# Substitutions in a nanobody against a Pseudomonas lysozyme inhibitor domain

The target is a C-type lysozyme inhibitor domain-containing protein from Pseudomonas, possibly just one domain of it.

Target sequence: MRLYGVTLTLLALLGGCVSQPGGAPWTHWVCDGDIDLHWRHVDGAADQVEVRLEATERVYQLNRQEVGSGTFYTDGQLAFHSKGKQGLVYWAQTDELIGRGCKAPGK

The binder is a nanobody (VHH) of 117 residues, with three binding loops, CDR1 to CDR3, on a supporting framework.

Starting design: QWQLVESGGGLVQAGGSLRLSCTASGFTVSRYTMGWYRQTAGNEREWVAFISRSGRINYADSVKGRFTISRDNAKNTVYLQMNSLKPEDTAVYYCAADRVREFQESWGQGTPVTVSS

This is the structural model for those sequences.
């Protein structure tokens, strides 16, 4: 019996796994007023995050920008600011709040 | 210089009502997200309500249906109408302006509210 034929089949299954997105797990935060926010760092890019807003069903790719306090990310449309254990999300062009006090559920 | 002055706090029996006022100077309230927060001794400050620049309003679950935030731009004032008050609403209430571009909040001195059972 040729066990190597089964091994080649297993290698094909591993090849299927390579097609999965390589992104980090999503971090789920809830903002004041039960507004959901999901975000993650982009693999290999410490200066980039992806932010998902449930209301828009859109993923925003944001770049870090130098600021005096906390960590700030934007694409010129969406702004995501993390300071301490809490986040703040708003529309960058109008300063209109989307969510504040964003943090892990149950905290 | 930015100033926020709260007023309207006091002692009230459970089931009663109070209206808090927050009058701003040095800036226009309609250009910022304005919020109400409260704090009890030994605890972190708790968010209560906000009214955004565009007029969107939201409340903490513990006050929904009982509290109403509003804004009077002619008086440069934000209000918190508190109805059906409970002893657990006892706190010092603070008005705040979100200065998102400056990554800061501006705070008033607070107005104490005591709800007796």
């Amino acid at each position: 019996m040729r066990l190597y034929g089964v091994t080649l089949t297993l290698l094909a299954l591993l090849g299927g796994c390579v097609s999965q997105p390589g992104g980090a797990p999503w971090t789920h935060w809830v903002c004041d007023g039960d507004i959901d926010l999901h975000w993650r760092h982009v693999d290999g890019a410490a200066d980039q995050v992806e932010v998902r807003l449930e209301a828009t069903e859109r993923v925003y790719q944001l770049n870090r920008q130098e600021v005096g306090s906390g960590t700030f990310y934007t694409d010129g449309q969406l702004a995501f600011h993390s300071k301490g254990k809490q986040g703040l999300v708003y529309w960058a062009q109008t300063d209109e709040l989307i969510g504040r006090g964003c943090k892990a559920p149950g905290k | 210089q930015w100033q926020l002055v709260e007023s309207g706090g006091g002692l009230v029996q459970a089931g009663g009502s109070l209206r808090l006022s927050c009058t701003a100077s040095g800036f226009t309230v309609s250009r910022y997200t304005m919020g109400w927060y409260r704090q009890t001794a030994g605890n972190e400050r708790e968010w209560v309500a906000f009214i955004s620049r565009s007029g969107r309003i939201n409340y903490a679950d513990s006050v929904k249906g009982r509290f109403t935030i509003s804004r009077d731009n002619a008086k440069n004032t934000v209000y918190l109408q508190m109805n059906s008050l409970k002893p657990e609403d006892t706190a010092v209430y603070y008005c705040a302006a979100d200065r998102v571009r400056e990554f800061q909040e501006s705070w008033g001195q607070g107005t104490p509210v005591t709800v007796s059972s």

Numbering runs sequentially along each chain, not by an antibody scheme. The site on the target includes acidic loop residues (D32, D95, E96), nonpolar loop residues (V67, L97) and the strand residues D34, F72, H81, L88, Y90 and R100.

No binding measurements lie behind this page: its structures and outcomes are all predictions. Each step starts from the best design so far, and its substitutions carry forward only if they improve on it.

## Step 1: S54→R

Problem: Does S54→R, in CDR2, weaken predicted binding?

Solution: Yes, it does. The binder's S54 hydrogen-bonds to target E96 through both backbone and side chain. With arginine, the complex cannot be modelled reliably. A positive charge might seem to suit a glutamate, but this position probably needs serine's small size and short reach.

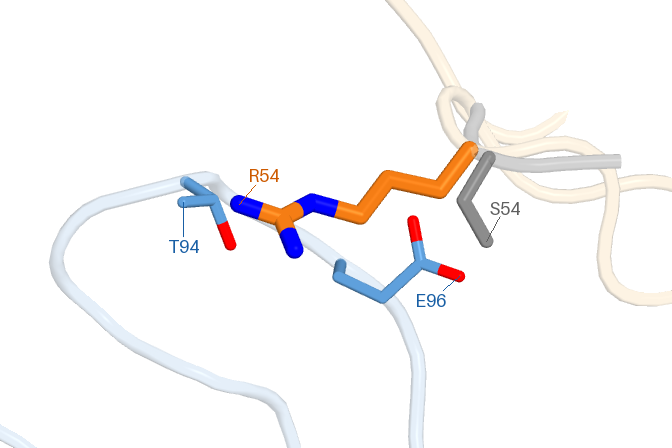
Binder S54→R beside target T94 and E96, with the old side chain gray, the new one orange and target residues blue. The close-ups each come from a single predicted structure, whose polar contacts are dashed; the text follows the consensus of the predictions, so the two can differ.

## Step 2: R53→I

Problem: Is R53→I, in CDR2, predicted to make a better or a worse binder?

Solution: A far better one, and the substitution is kept. Arginine hydrogen-bonds to the backbone of target T94. Isoleucine instead rests against target D95, while its backbone hydrogen-bonds to target E96. The compact, branched side chain may let CDR2 settle more closely against this loop.

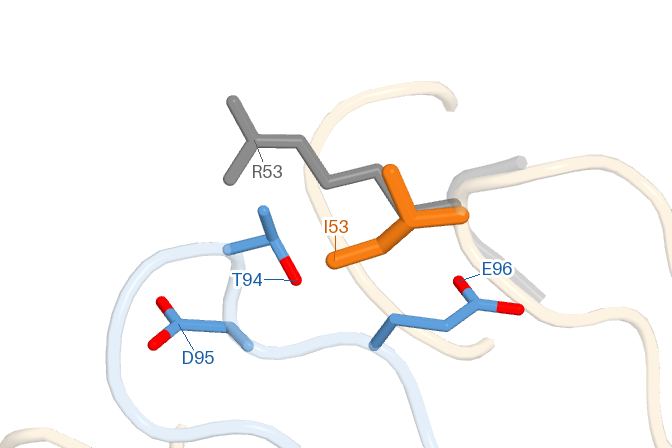
Binder R53→I with target T94, D95 and E96.

## Step 3: S54→Y + V100→Y + F103→Y

Problem: With S54→Y + V100→Y + F103→Y, across CDR2 and CDR3, is predicted binding stronger or weaker than in the best design so far?

Solution: Much weaker. Beforehand, binder S54 bonds to target E96, binder V100 lies against target L88, Y90 and D95, and binder F103 meets target V67, F72 and H81. The variant has no dependable placement. Crowding is plausible, though no single tyrosine can be blamed from this step.

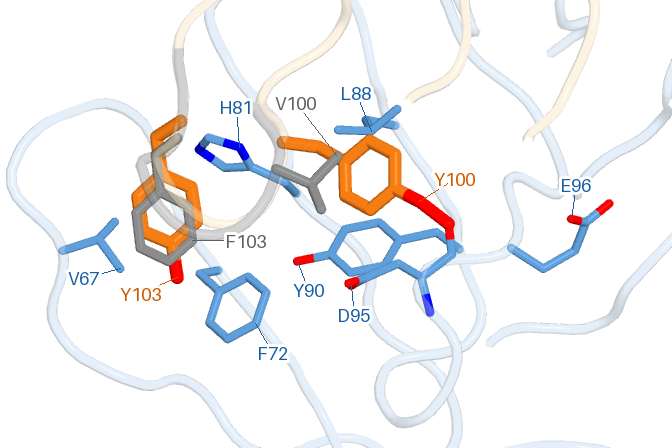
Binder V100→Y + F103→Y with target V67, F72, H81, L88, Y90, D95 and E96.

## Step 4: V100→I + F103→V + Q104→H

Problem: Is V100→I + F103→V + Q104→H, all in CDR3, expected to weaken binding?

Solution: Yes. Binder I100 keeps valine's partners and adds target L97, but binder V103 reaches only target H81, losing V67 and F72. Binder position 104 makes no lasting contact in either form. The missing aromatic ring is a likely cost, although the substitutions are not separated here.

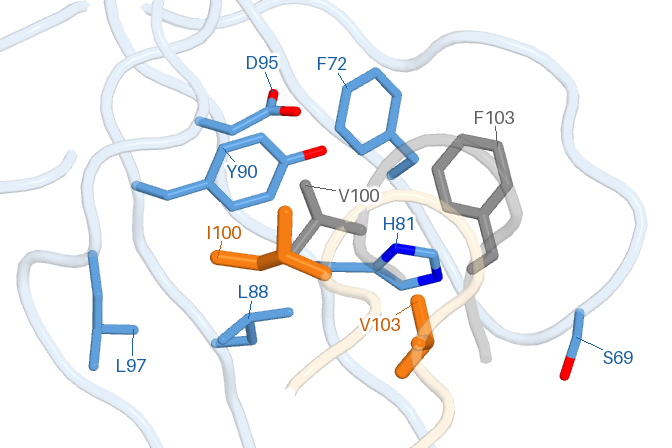
Binder V100→I + F103→V with target F72, H81, L88, Y90, D95 and L97.

## Step 5: V100→R

Problem: Does V100→R, in CDR3, give a better or a worse binder in the prediction?

Solution: A far worse one. The binder's valine fits against target L88, Y90 and D95, whereas arginine yields no trustworthy complex. Despite the nearby aspartate, a long, charged side chain probably suits the leucine and tyrosine surface poorly.

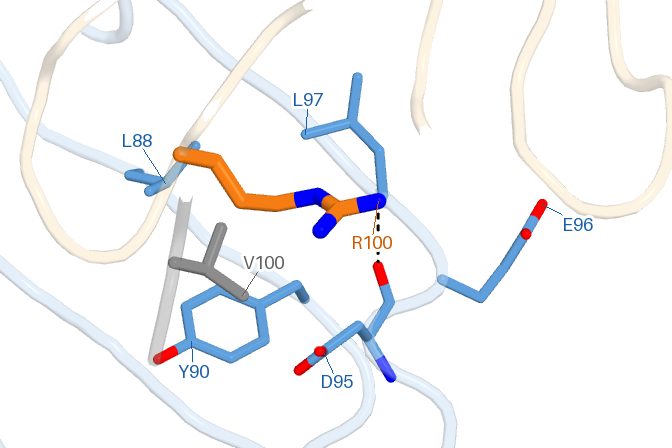
Binder V100→R with target L88, Y90, D95, E96 and L97.

## Step 6: S54→W + R56→N + F103→W

Problem: Which describes the prediction for S54→W + R56→N + F103→W, in CDR2 and CDR3: stronger or weaker binding?

Solution: Far weaker. Binder R56 forms a salt bridge with target E96 and hydrogen-bonds to the backbone of target L97. Asparagine is shorter and uncharged, while the tryptophans add bulk beside target E96 and the V67, F72 and H81 patch. No reliable arrangement emerges, so the individual effects remain unknown.

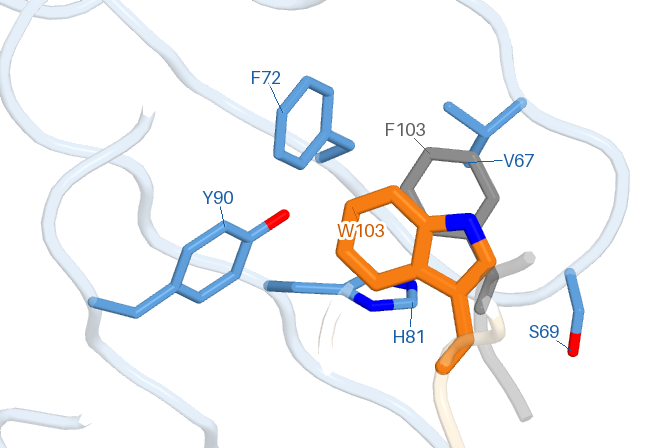
Binder F103→W with target V67, S69, F72, H81 and Y90.

## Step 7: S52→T

Problem: Does S52→T, in CDR2, weaken modelled binding?

Solution: No, predicted binding looks about the same, and serine stays for the next step. Threonine preserves the hydrogen bond to target E96 and adds contact with target L97. Both side chains carry a hydroxyl, and the extra methyl group seems tolerated without clear benefit.

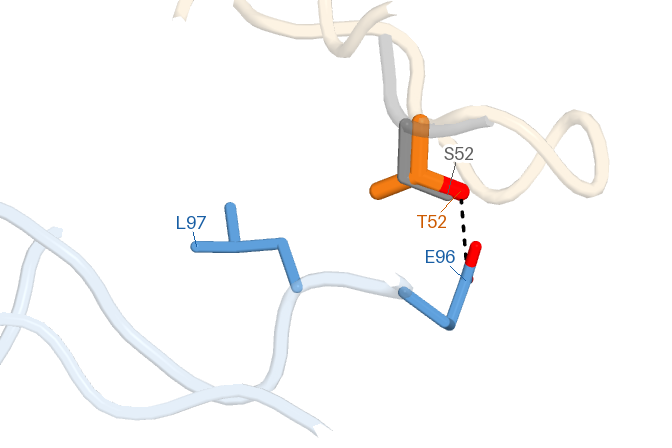
Binder S52→T with target E96 and L97.

## Step 8: V100→K

Problem: Should we expect a better or a worse binder from V100→K, in CDR3?

Solution: A much worse one, by prediction. Valine's fit against target L88, Y90 and D95 gives way to a complex too uncertain to interpret. Lysine echoes arginine here, supporting the inference that this spot prefers a compact, nonpolar side chain.

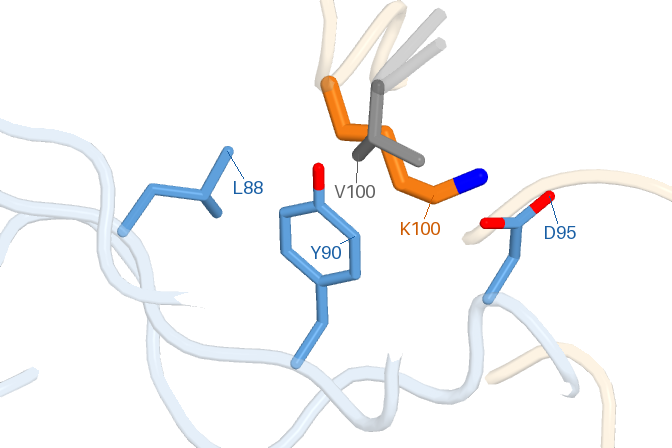
Binder V100→K with target L88, Y90 and D95.

## Step 9: F103→S

Problem: Is the CDR3 variant F103→S computed to bind more strongly or more weakly than the best design so far?

Solution: More weakly. Phenylalanine spans target V67, F72 and H81, while serine touches only H81. Valine loses the same contacts in step 4, and this lone substitution suggests that covering the patch takes a large nonpolar side chain.

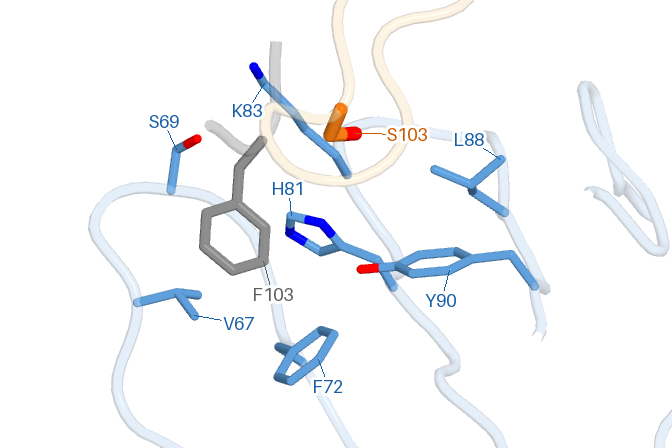
Binder F103→S with target residues including V67, F72 and H81.

## Step 10: F50→L + R56→S + V100→Y

Problem: Does F50→L + R56→S + V100→Y, across CDR2 and CDR3, weaken predicted binding?

Solution: Yes, greatly. In the best design so far, binder F50 leans on target L97, binder R56 holds target E96 and L97, and binder V100 meets target L88, Y90 and D95. The variant cannot be placed with confidence. Lost polar bonds and altered packing could both contribute.

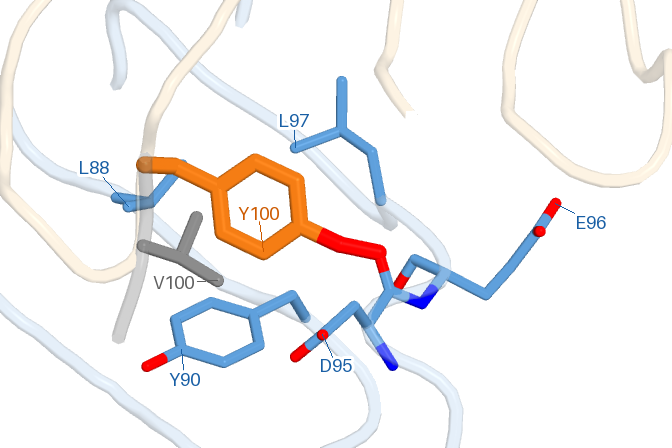
Binder V100→Y with target L88, Y90, D95, E96 and L97.

## Step 11: S54→Y

Problem: Is S54→Y alone, in CDR2, predicted to make the binder better or worse?

Solution: Far worse. Serine hydrogen-bonds to target E96, while tyrosine leaves no credible model of the complex. Tyrosine also has a hydroxyl, but at the end of a bulky ring. Taken with the arginine result, this suggests little room at binder position 54.

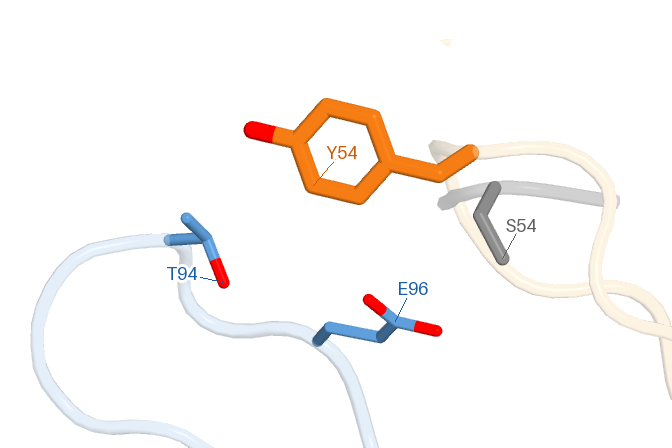
Binder S54→Y with target T94 and E96.

## Step 12: F50→E + D98→W + F103→M

Problem: Which fits F50→E + D98→W + F103→M, in CDR2 and CDR3: stronger or weaker modelled binding?

Solution: Weaker. Binder position 50 trades contact with target L97 for a salt bridge to target R100. Binder position 98 gives up its own bridge to that arginine and lies against it and L97. Methionine keeps target H81 and adds L88, but loses V67 and F72.

The whole binder also shifts: its T33 meets target L97, its Y37 engages target D32, and its E105 loses a salt bridge to target R100. With so much rearranged, no single cause stands out.

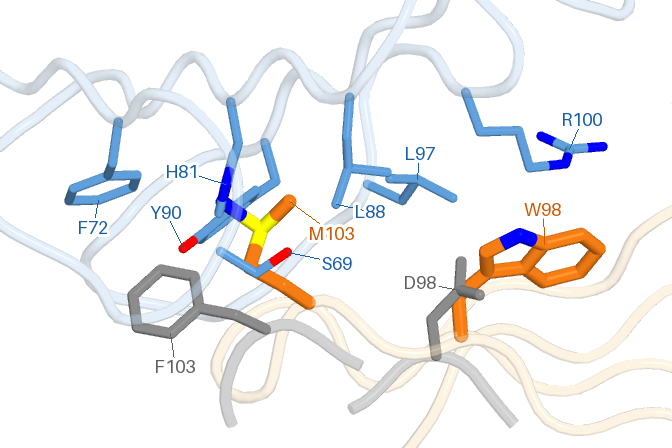
Binder D98→W + F103→M with target F72, H81, L88, Y90, L97 and R100.

## Step 13: R56→K + N58→L + R101→P

Problem: Is R56→K + N58→L + R101→P, in CDR2 and CDR3, predicted to weaken binding?

Solution: Yes, by a wide margin. Lysine keeps the charge but only grazes target E96, L97 and I98, losing arginine's bonds. Binder position 58 stays at the fringe of target G33. Proline replaces packing and a salt bridge at target D95 with a backbone hydrogen bond to target H81, and binder F103 exchanges target F72 for K83. Losing either arginine could account for the decline.

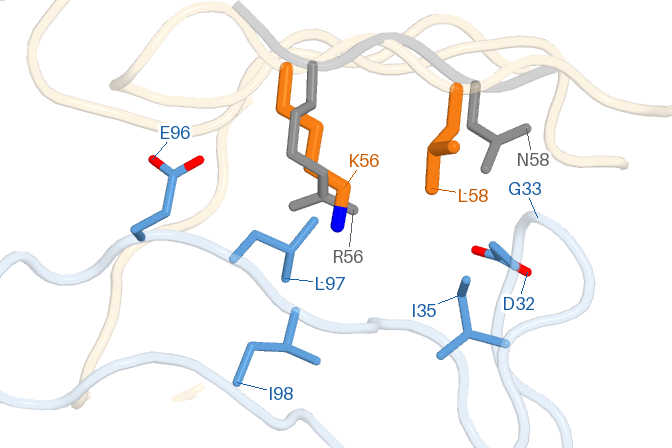
Binder R56→K + N58→L with target D32, G33, I35, E96, L97 and I98.

## Step 14: R56→I

Problem: Does R56→I, in CDR2, make a better or a worse binder as modelled?

Solution: A far worse one. Isoleucine merely brushes target E96, and its side chain can form neither arginine's salt bridge there nor its hydrogen bond to the target L97 backbone. New packing of binder T33 on target L97 and binder D98 on target R100 does not compensate. Arginine's reach and hydrogen-bonding tip appear important.

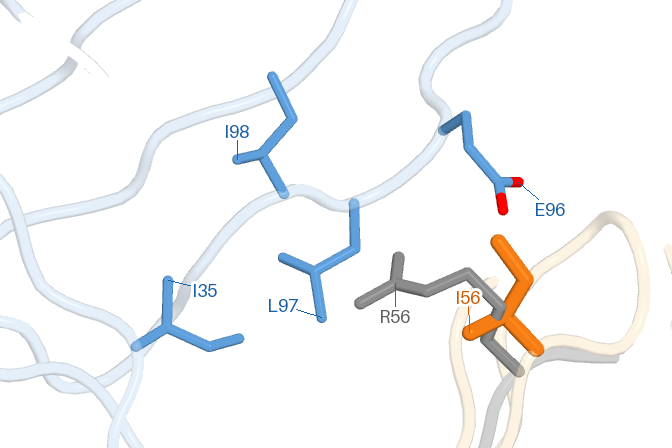
Binder R56→I with target I35, E96, L97 and I98.

## Step 15: S52→T + N58→R + D98→F

Problem: Is S52→T + N58→R + D98→F, in CDR2 and CDR3, expected to bind more strongly or more weakly than the best design so far?

Solution: More strongly, and all three substitutions carry forward. Binder T52 keeps the hydrogen bond to target E96 and also presses against it. Where asparagine hardly reaches target G33, binder R58 hydrogen-bonds to the backbone of G33 and D34. Binder F98 lies against target R100 in place of aspartate's salt bridge. Binder T33 also gains contact with target L97, and binder Y37 with target D32.

Since S52→T alone changes little, the gain probably involves one or both of the other substitutions.

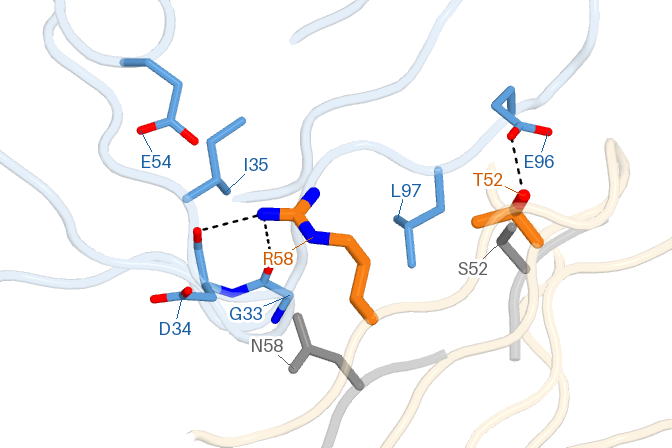
Binder S52→T + N58→R with target G33, D34, I35, E54, E96 and L97.

## Step 16: V100→K + R101→K + E105→D

Problem: Does V100→K + R101→K + E105→D, all in CDR3, weaken computed binding?

Solution: Yes, severely. Binder K100 gains a salt bridge to target D95 but loses valine's contacts with target L88 and L97. Binder K101 gives up arginine's hold on target D95, while binder D105 preserves the bridge to target R100. The contacts of binder F50 and F103 change too. The result agrees with the earlier lysine at position 100, though the other substitutions may contribute.

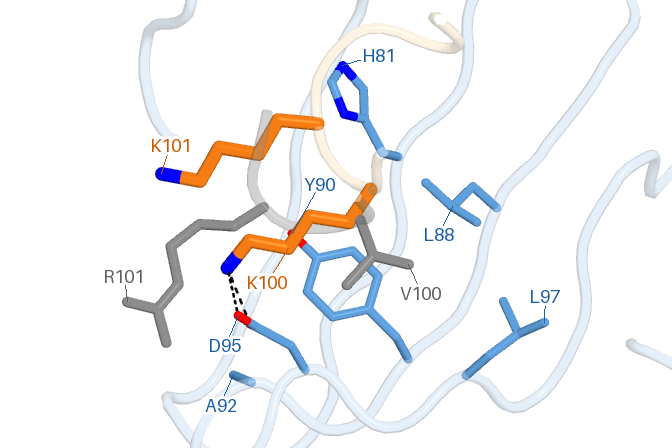
Binder V100→K + R101→K with target H81, L88, Y90, A92, D95 and L97.

## Step 17: F98→Y

Problem: Is F98→Y, in CDR3, predicted to give a better or a worse binder?

Solution: A worse one. Tyrosine stays against target R100 and adds target L97. Elsewhere, binder Y37 and F50 lose packing with target D32, and binder W47 with target D34. The added hydroxyl may disturb the fit nearby, but the contacts do not clearly explain the result.

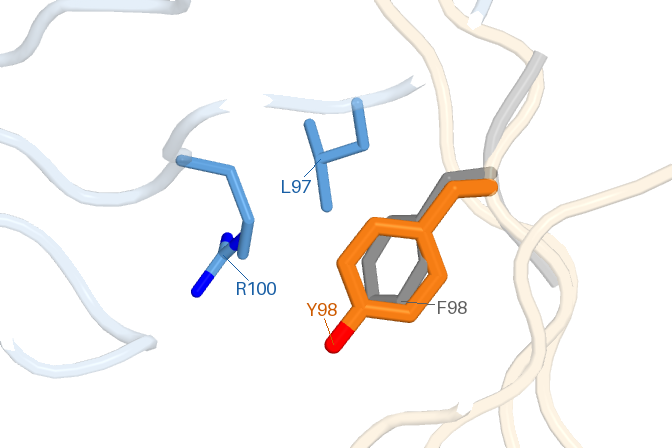
Binder F98→Y with target L97 and R100.

## Step 18: F50→R

Problem: Which describes F50→R, in CDR2: stronger or weaker predicted binding?

Solution: Much weaker. Phenylalanine here touches target D32, G33, L97 and R100, and arginine exchanges all that for a hydrogen bond to the target I98 backbone. Binder R58 gains target I35, while binder W47 loses target D34. Lost ring packing is the likely cost, perhaps compounded by positive charge near target R100.

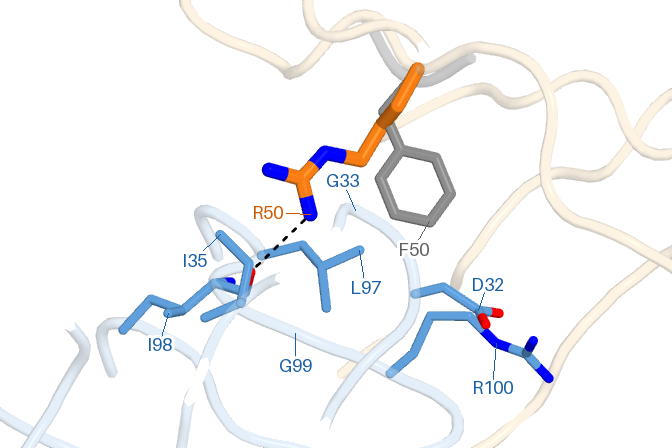
Binder F50→R with target D32, G33, I35, L97, I98, G99 and R100.

## Step 19: E105→L

Problem: Does E105→L, in CDR3, weaken predicted binding?

Solution: No, it strengthens it, and leucine is kept. Glutamate's salt bridge with target R100 becomes a packing contact. Binder F98 gains packing with target L97, and binder R58 with target G33. In the framework, Y37 loses its contacts with target D32, and E44 its salt bridge with target K103. Leucine may suit the arginine's hydrocarbon stem while avoiding the cost of stripping water from a glutamate.

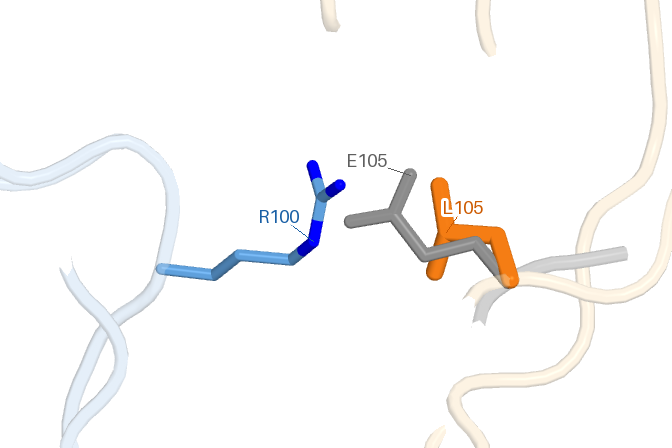
Binder E105→L with target R100.

## The resulting design

The best design overall comes from step 19 and carries S52→T + R53→I + N58→R + D98→F + E105→L. It is predicted to bind far better than the start, and its interface is modelled with confidence.

Final design: QWQLVESGGGLVQAGGSLRLSCTASGFTVSRYTMGWYRQTAGNEREWVAFITISGRIRYADSVKGRFTISRDNAKNTVYLQMNSLKPEDTAVYYCAAFRVREFQLSWGQGTPVTVSS

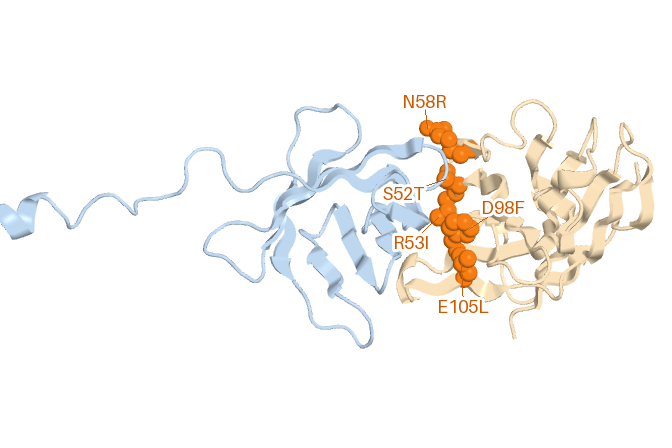
The whole final complex, with the target pale blue, the binder pale orange and side chains that differ from the start as orange spheres.

## What does this target want from a binder?

Along the target loop from D95 to L97, the predictions favor a closely fitting CDR2. That means phenylalanine at binder position 50, serine or threonine at 52, isoleucine at 53, a small serine at 54 and arginine at 56. Target E96 is the hub of the hydrogen bonds, and in the final model binder R56 holds the target L97 backbone.

In CDR3, they favor compact valine at 100 against target L88 and Y90, and phenylalanine at 103 across target V67, F72 and H81. Binder R101 pairs with target D95, though it is never changed alone. Beside target R100, leucine is preferred to glutamate at binder position 105. Binder F98 and R58 also belong to the favored design, but their benefit over the starting residues is seen only in combination.

The predictions argue against bulk at binder position 54, long positive side chains at 100, replacing arginine at 56, removing the rings at 50 or 103, and adding a hydroxyl to F98. On this charged site, a nearby opposite charge is not enough to justify a substitution: the side chain's size and shape must also fit.